# Reading an antibody interface, one substitution at a time

The target is a DUF933 domain-containing protein from unclassified Thermotoga, and the sequence shown may be only one domain of it. The binder is an antibody Fv, made of a heavy and a light variable domain. Structures and binding effects alike are computed: they are plausible, but nothing here has been measured.

Target sequence: MKLEEELKFLPEEEAEVFRREYNLFGDKRKEFFEKVLKLLNLIRFLTATQNEARSWTIKKGSTAYEAAGLIHSDIQKGFIKVEVIPFERYVEFGSLKKAREAGAVETHGKDYIVREGDVIHFLFRA

Starting design: VH: EVQLVESGGGLVQPKGSLKLSCAASGFTFSNYSMNWVRQAPGKGLEWVARIRSKRQGYVTYYADSVKDRFTISRDDSQSMLYLQMNNLKTEDTAMYYCVRELFDYWGQGTSVTVSS VL: DIQMTQSPASLSASVGETVTITCRASGNIDNEVAWFQQKQGKSPQLLVYNADYLEDGVPSRFSGSGSGTQYSLKINSLQPEDFGSYYCQHGFSAPATFGGGTKLEIK

Modelled complex:
Amino acid sequence: MKLEEELKFLPEEEAEVFRREYNLFGDKRKEFFEKVLKLLNLIRFLTATQNEARSWTIKKGSTAYEAAGLIHSDIQKGFIKVEVIPFERYVEFGSLKKAREAGAVETHGKDYIVREGDVIHFLFRA
Amino acid sequence: EVQLVESGGGLVQPKGSLKLSCAASGFTFSNYSMNWVRQAPGKGLEWVARIRSKRQGYVTYYADSVKDRFTISRDDSQSMLYLQMNNLKTEDTAMYYCVRELFDYWGQGTSVTVSS
Amino acid sequence: DIQMTQSPASLSASVGETVTITCRASGNIDNEVAWFQQKQGKSPQLLVYNADYLEDGVPSRFSGSGSGTQYSLKINSLQPEDFGSYYCQHGFSAPATFGGGTKLEIK
């Protein structure tokens, strides 16, 4: 996969964050980690803010509600909904705001089953 | 743009059967739970049934008023939601709406009249 | 099972007035309440979710409030297009329950 061609449409700060995450797993290490994750029945999802993107590992079949609790108990306790977009589609639009404006963002409740490569924005009551 | 288009409504006699359809577009239908909501003429809204996504095992839920008479189902390959209505009663006369998971998108409805 | 008691059943008001519609839940629902507008001959549209979050595209003159068992929808400075029926709703996970509705009429 040619990450740099997809990243050129992103703001430079976001491109740098995604480049770091992708390079950790984009070469030989990606193949090894993918095999380990499948063996352990695990998947990864991402959270992204304007200043930070993070990856998280959770059991395959986990709900958005469980994923919220993995990140922080306050997000789970105050859970409202999630906005979800696959990583590849997120890169196409360059931001969650642009993806939302283009209608590419899915909106789900507590029982949404998290997918490998989901970029998730949790809406919660602080 | 999300669209939900219901069809299959009409006039039917008591104890008859009718199958409603809802064609979904503009979103990945298979990822969403879906609902049917009805509204009797001049009355309020009544939730009828829900079906969860494939990953949730297609689990179904029904209002007590329709349990054992109505069956909600879906065909993810065609992005279709269905409501099979059996043993219809005059009280089932209503506009039937196809509604997405968080009640954020509603179709325009299909009218069902149960009358002698 | 949670029951939603909505009041008033009907309300008359003039353009420019501020109105409030209330819903009482039979038990604590932890802000899991939504508000819908239904104009004559149209399908319902979501206005507010989770008690006080405004759906995208809804005018800011609409606002929700409440906690526990008591919730309200407020419409500031009524416009001609605001007349119609309003419903509260609980139960995004199922079963879902709607309030009985409030018909808002022009005075």

Residues are numbered sequentially along each chain as shown, so numbers may differ from standard antibody schemes.

In the modelled complex, the heavy chain covers the target strand at E106, T107 and H108 and the loop that follows, from G109 to R115. In CDR-H1, heavy N31 hydrogen-bonds to target E106, and heavy Y32 lies against E106 and H108. In CDR-H2, heavy R52 forms a salt bridge with D111, while R55 and Q56 reach the backbone of I113 and D111. In CDR-H3, heavy E101 hydrogen-bonds to H108, and L102 nestles among K81, T107 and H108.

The light chain sits on the neighboring strands and on R125. Its Y49 and Y53 rest on I80, E32 pairs with K110, and D52 pairs with R125.

Each variant below changes the incumbent, the best design so far. Before reading each answer, try to predict it from the chemistry.

## 1. Light N50→E

Light N50, in CDR-L2, touches I80 and makes two hydrogen bonds to target R125, one from its backbone and one from its side chain. What happens if this neutral amide becomes a negatively charged glutamate?

Predicted binding is about level with the incumbent, so N50 stays. E50 still touches I80 and keeps the backbone hydrogen bond, but the side-chain bond to R125 is gone. A likely reading is that a negative charge near the positive arginine offsets that loss.

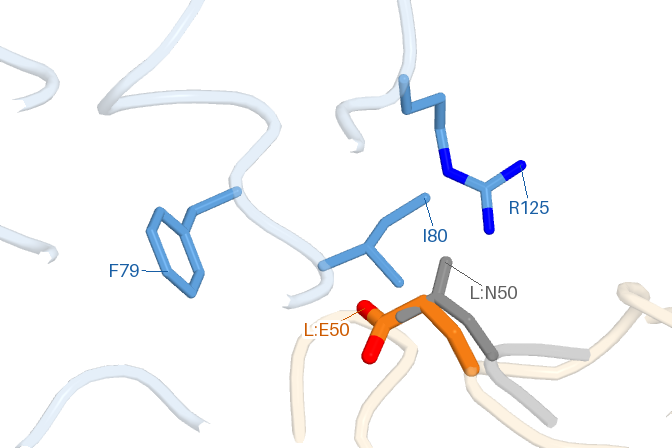
Light N50→E, with the old side chain in gray, the new one in orange, and target residues F79, I80 and R125 in blue. Here and below, any dashes link polar atoms that lie close in one sampled model; some don't hold up in repeat predictions, and the text doesn't count them.

## 2. Light F92→P

Light F92 sits in CDR-L3 and has no steady contact with the target. Does it matter if this large aromatic residue becomes a compact, rigid proline?

The variant is expected to be a stronger binder than the incumbent, and it becomes the new one. P92 makes no steady target contact either, and no other contact changes are seen. The contacts therefore do not explain the gain. An effect on the shape of the loop is possible, but it remains a guess.

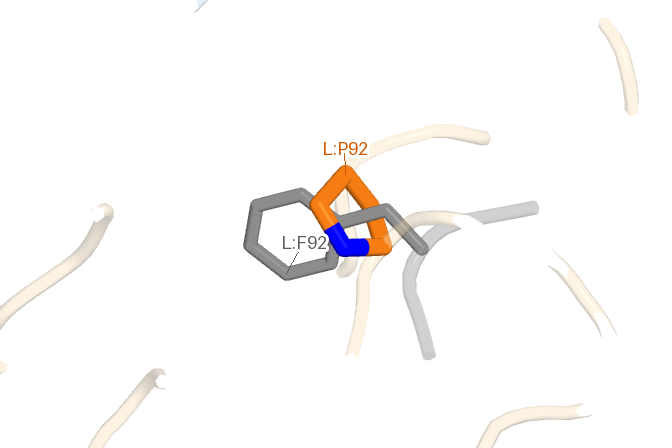
Light F92→P, where no target residue is close enough to be drawn.

## 3. Heavy R100→Y

Heavy R100, in CDR-H3, only grazes target T107. Could a tyrosine, aromatic and uncharged, make more of this spot?

This substitution is predicted to weaken binding, and the incumbent stands. Y100 finds no steady contact of its own, and its surroundings shift. Heavy R50 and R55 gain salt bridges with D111 and E106, and R52 gains a hydrogen bond to the backbone of D111. In exchange, Y32 loses its bond to the backbone of T107, Q56 loses its bond to the backbone of D111, and R55 leaves I113. Perhaps the bulky ring fits poorly here and disturbs its neighbors, since the residue it replaces had little contact to lose.

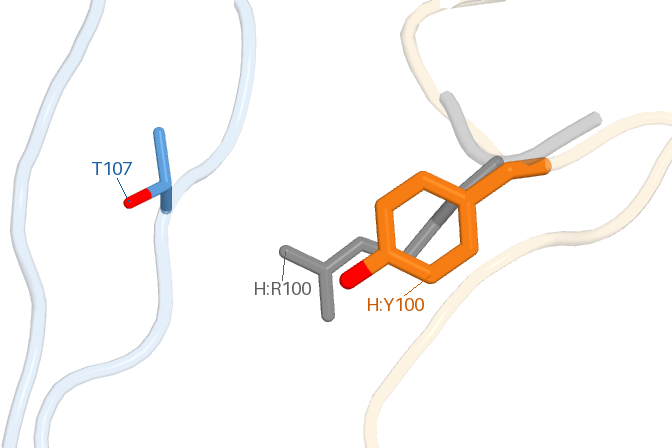
Heavy R100→Y, shown with target residue T107.

## 4. Heavy Q56→N

Heavy Q56, in CDR-H2, hydrogen-bonds through its side chain to the backbone of D111 and rests against D111 and I113. Asparagine carries the same amide on a shorter arm. Is the shorter reach a handicap?

The variant is expected to be a stronger binder, and N56 is carried forward. It keeps the hydrogen bond to the backbone of D111 and the contact with I113, giving up only the packing against D111. Heavy T28 also gains a hydrogen bond to E106. The shorter amide seems to do the same polar job in less space, though the size of its own contribution is unclear.

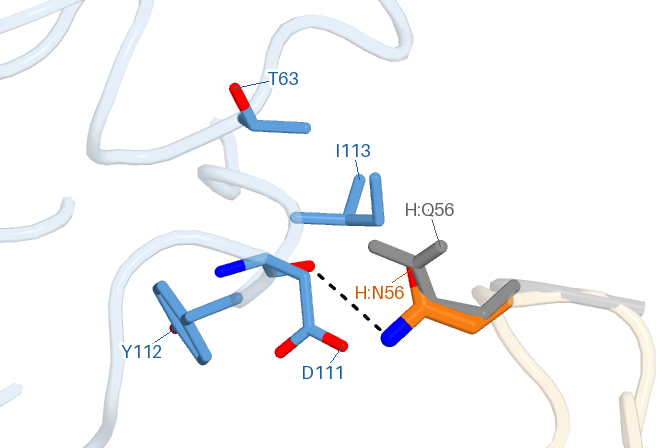
Heavy Q56→N, shown with target residues T63, D111, Y112 and I113.

## 5. Light N50→L

Return to light N50, which touches I80 and bonds to R125 through both backbone and side chain. Would leucine, similar in size but greasy, profit from the nearby isoleucine?

It is predicted to weaken binding greatly, so N50 remains. L50 still touches I80 and keeps the backbone hydrogen bond to R125, but its side chain can offer no polar partner. Heavy R52 and R55 pick up hydrogen bonds to the backbone of D111 and to Y112, while light Y49 loses its contact with L123. Glutamate lost the same side-chain bond at little predicted cost, so the missing bond alone is not a sufficient explanation. More likely, a purely hydrophobic side chain suits the neighborhood of a charged arginine poorly.

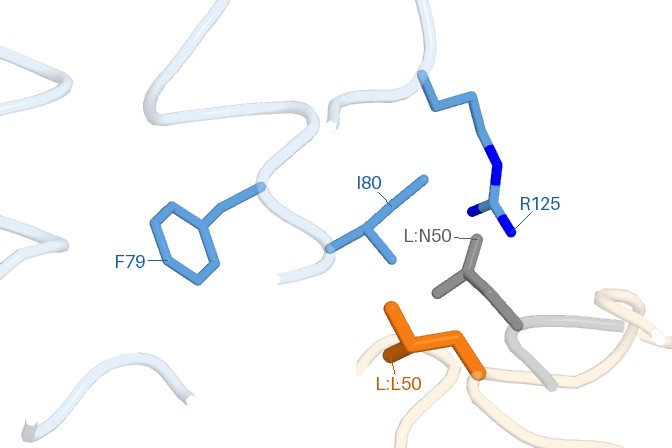
Light N50→L, shown with target residues F79, I80 and R125.

## 6. Heavy N31→D

Heavy N31, in CDR-H1, hydrogen-bonds to target E106 and lies against it. Aspartate is almost the same size but negatively charged, and the target offers both E106 and R115 nearby. Which neighbor wins?

The variant is expected to be a stronger binder, and D31 joins the incumbent. The new side chain forms a salt bridge with R115 and rests on Y112. Heavy Y32 and the backbone of T28 now hydrogen-bond to E106. There are losses too: heavy R52 no longer packs against D111, and light E32 loses its salt bridge with K110. The attraction between D31 and R115 is the likeliest source of the gain.

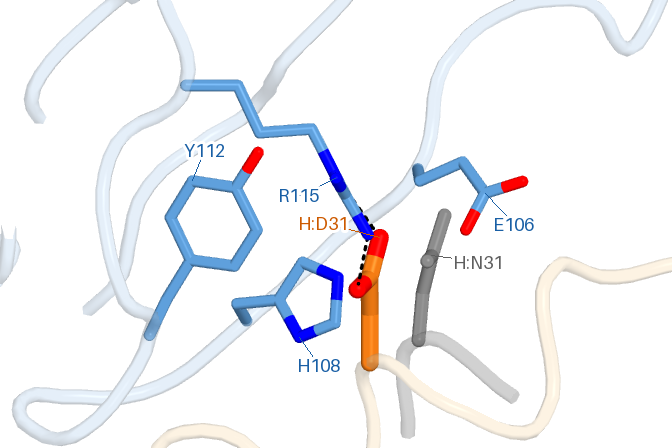
Heavy N31→D, shown with target residues E106, H108, Y112 and R115.

## 7. Heavy F27→R

Heavy F27, at the start of CDR-H1, makes only slight contact with target E106. Can an arginine exploit that negative charge?

No such pairing appears, and the substitution is predicted to weaken binding; F27 is kept. R27 instead lies near target R89, another positive charge. Heavy T28 loses both of its hydrogen bonds to E106, though it now packs against that residue, and Y32 loses its own bond to E106. D31 comes close to E106, like charge near like, while R52 regains packing against D111. Repulsion from R89 probably contributes, alongside the disturbed contacts at E106.

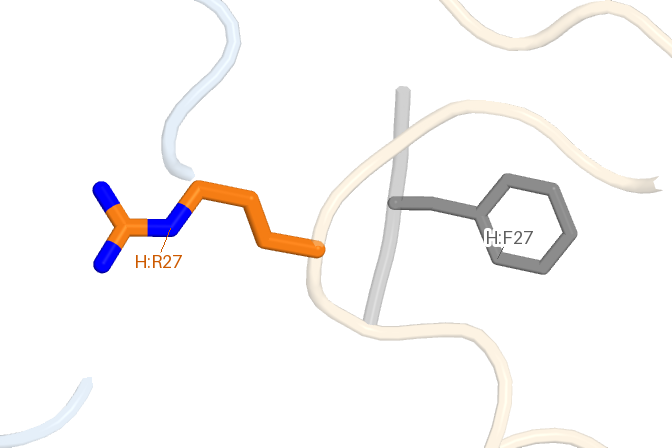
Heavy F27→R, with the old binder laid onto the new pose and no target residue close enough to be drawn.

## 8. Heavy D31→W

Heavy D31 now holds a salt bridge with R115 and rests on Y112. Tryptophan offers a far larger surface but no charge. Is surface a fair trade for the salt bridge?

The variant is expected to be a much weaker binder, so D31 stays. W31 does lie against E106 and R115, but the salt bridge is gone. Heavy T28 and Y32 lose hydrogen bonds to E106, and light Y49 loses its contact with L123. Heavy R52 packs against D111 again and light E32 recovers its pairing with K110, without rescuing the prediction. The lost charge and the added bulk both plausibly count against tryptophan.

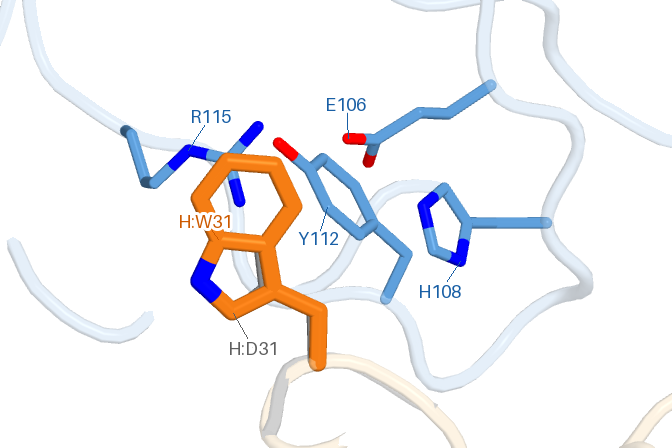
Heavy D31→W, shown with target residues E106, H108, Y112 and R115.

## 9. Heavy R52→H

Heavy R52, in CDR-H2, forms a salt bridge with target D111. Histidine is shorter and usually carries little positive charge near neutral pH. Can it stand in?

It is predicted to weaken binding greatly, and R52 is retained. H52 still rests against D111, but without the salt bridge. Farther along, heavy T28 and Y32 lose hydrogen bonds to E106, and D31 leaves Y112 and comes close to E106. Light E32 regains its salt bridge with K110. The simplest inference is that D111 needs a full positive charge opposite it, not just a neighbor.

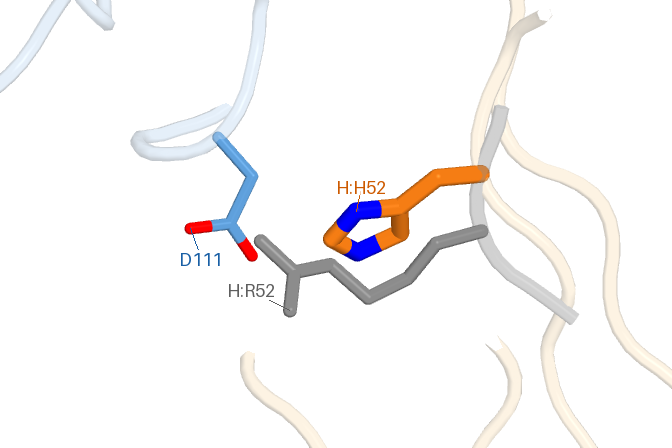
Heavy R52→H, shown with target residue D111.

## 10. Heavy Y32→L

Heavy Y32, in CDR-H1, hydrogen-bonds to E106 and to the backbone of T107, and its ring lies against E106 and H108. How much survives if leucine keeps the greasy character but drops the ring and hydroxyl?

Little does: the variant is expected to be a much weaker binder, and Y32 is kept. L32 touches only H108. Both hydrogen bonds disappear, and heavy E101 loses its bond to H108 as well. Leucine cannot hydrogen-bond through its side chain, which probably accounts for much of the drop.

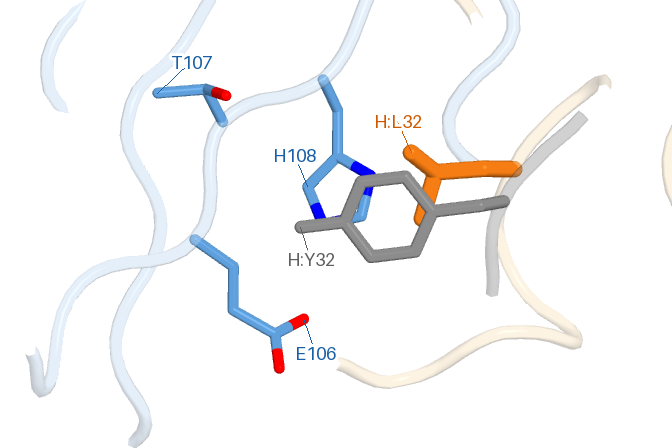
Heavy Y32→L, shown with target residues E106, T107 and H108.

## 11. Heavy S30→N

Heavy S30 lies in CDR-H1 beside D31 but has no steady contact with the target. Does a longer polar side chain find one?

It does not, and predicted binding is essentially unchanged, so S30 stays. The only shift is that heavy R52 packs against D111. Swapping one small, uncharged polar residue for another appears to be tolerated here.

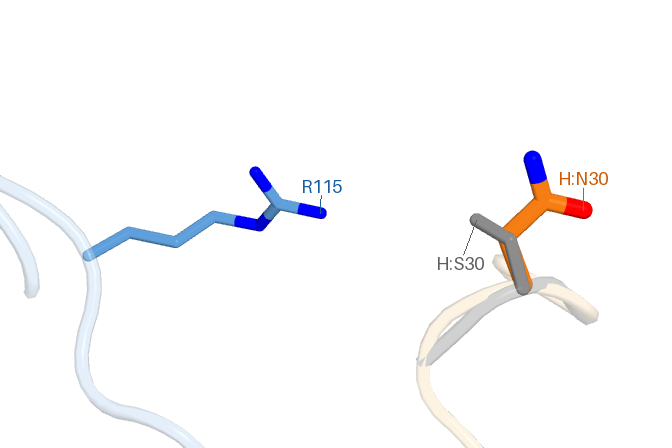
Heavy S30→N, shown with target residue R115.

## 12. Light N31→K

Light N31, in CDR-L1, rests against target R125. Lysine would bring a positive charge up to a positive residue. How costly is that?

Not noticeably: the variant is predicted to bind about as well as the incumbent, which keeps N31. K31 still lies against R125 despite the like charges. Its long, flexible chain may let the charge sit where repulsion is mild.

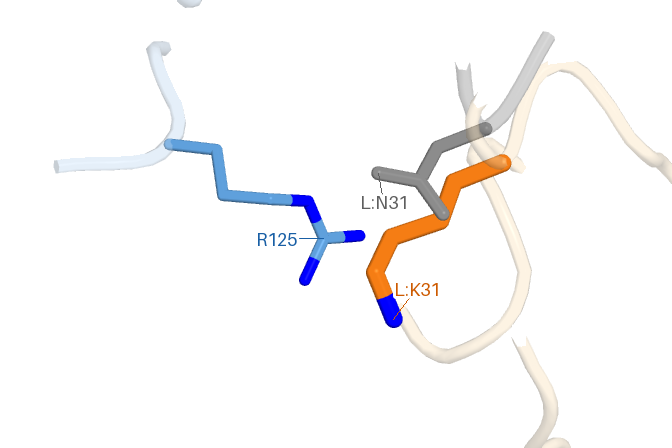
Light N31→K, shown with target residue R125.

## 13. Heavy R100→P

Heavy R100 still makes only a glancing contact with T107. Tyrosine was predicted to do worse here; what about proline, which is also uncharged but much smaller?

Predicted binding holds roughly level, and R100 remains. P100 has no steady contact. Heavy Y32 loses its hydrogen bond to E106 and D31 comes close to that residue, while light E32 regains its salt bridge with K110. Since proline also removes the positive charge, that charge seems dispensable, and the tyrosine's bulk becomes the likelier culprit in the earlier variant.

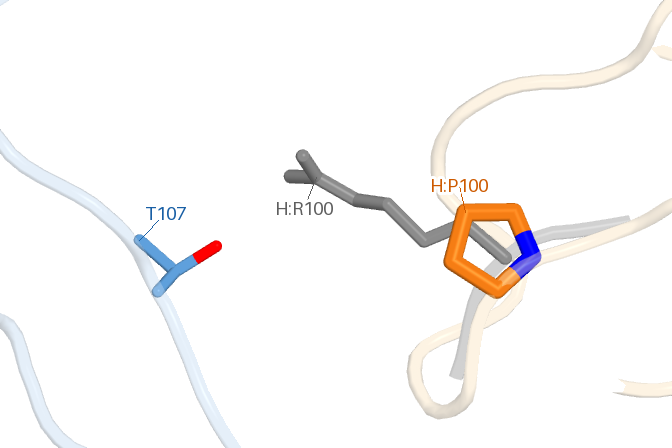
Heavy R100→P, shown with target residue T107.

## 14. Light E55→Y

Light E55, in CDR-L2, makes only a marginal contact with target K81. Is it therefore free to become a tyrosine?

Apparently not: the variant is expected to be a much weaker binder, and E55 stays. The modelling settles on no trustworthy placement for the complex, so no new contacts can be read. Losing a negative charge near a lysine, or adding a bulky ring, could each be at fault, but the evidence cannot separate them.

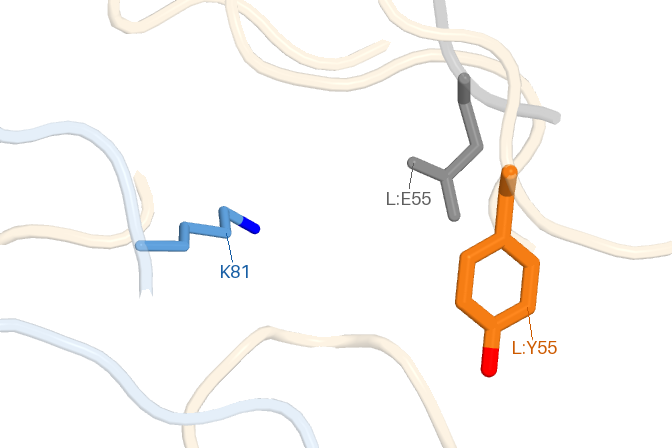
Light E55→Y, shown with target residue K81.

## The design that emerges

The final incumbent carries three substitutions: light F92→P, heavy Q56→N and heavy N31→D. It is expected to be a much stronger binder than the starting design, and its modelled interface is a confident one.

Final design: VH: EVQLVESGGGLVQPKGSLKLSCAASGFTFSDYSMNWVRQAPGKGLEWVARIRSKRNGYVTYYADSVKDRFTISRDDSQSMLYLQMNNLKTEDTAMYYCVRELFDYWGQGTSVTVSS VL: DIQMTQSPASLSASVGETVTITCRASGNIDNEVAWFQQKQGKSPQLLVYNADYLEDGVPSRFSGSGSGTQYSLKINSLQPEDFGSYYCQHGPSAPATFGGGTKLEIK

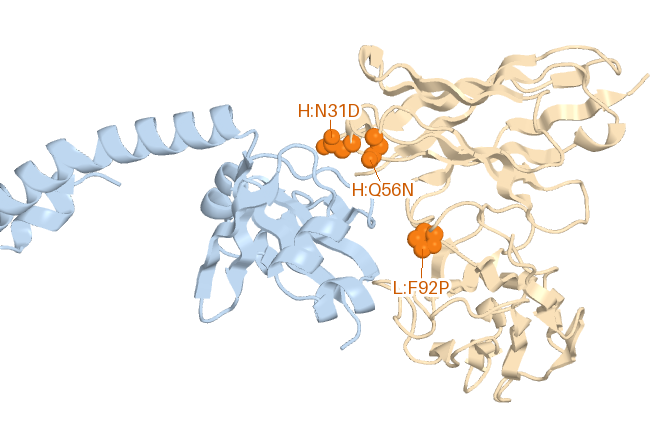
The whole final complex, with the target in pale blue, the binder in pale orange, and the side chains that differ from the start as orange spheres.

## What this target wants from a binder

The predictions favor a heavy chain that matches the target's alternating charges. Position 31 does best with a small negative side chain facing R115; tryptophan's surface is no substitute. Position 52 favors arginine opposite D111, and histidine falls well short. Position 32 favors tyrosine, which combines a ring with hydrogen bonding at E106 and T107. At position 56, a short amide that reaches the backbone of D111 is preferred to the longer one.

On the light chain, position 50 should stay polar beside R125: asparagine and glutamate rank alike, while leucine is much worse. Position 55 favors glutamate over tyrosine, for reasons that remain open. Proline at position 92 is favored, though no contact shows why.

Heavy R55, E101 and L102 and light Y49, D52 and Y53 also make contacts in the final model. None was varied, so their importance is inferred from the structure alone.

The predictions also advise against a bulky ring at heavy position 100, where arginine and proline rank alike, and against arginine at heavy position 27, near R89. Heavy position 30 and light position 31 tolerated the single change tried at each. A residue with few contacts is not automatically free to change: light F92 and E55 both had little or no hold on the target, yet replacing them moved the predictions in opposite directions.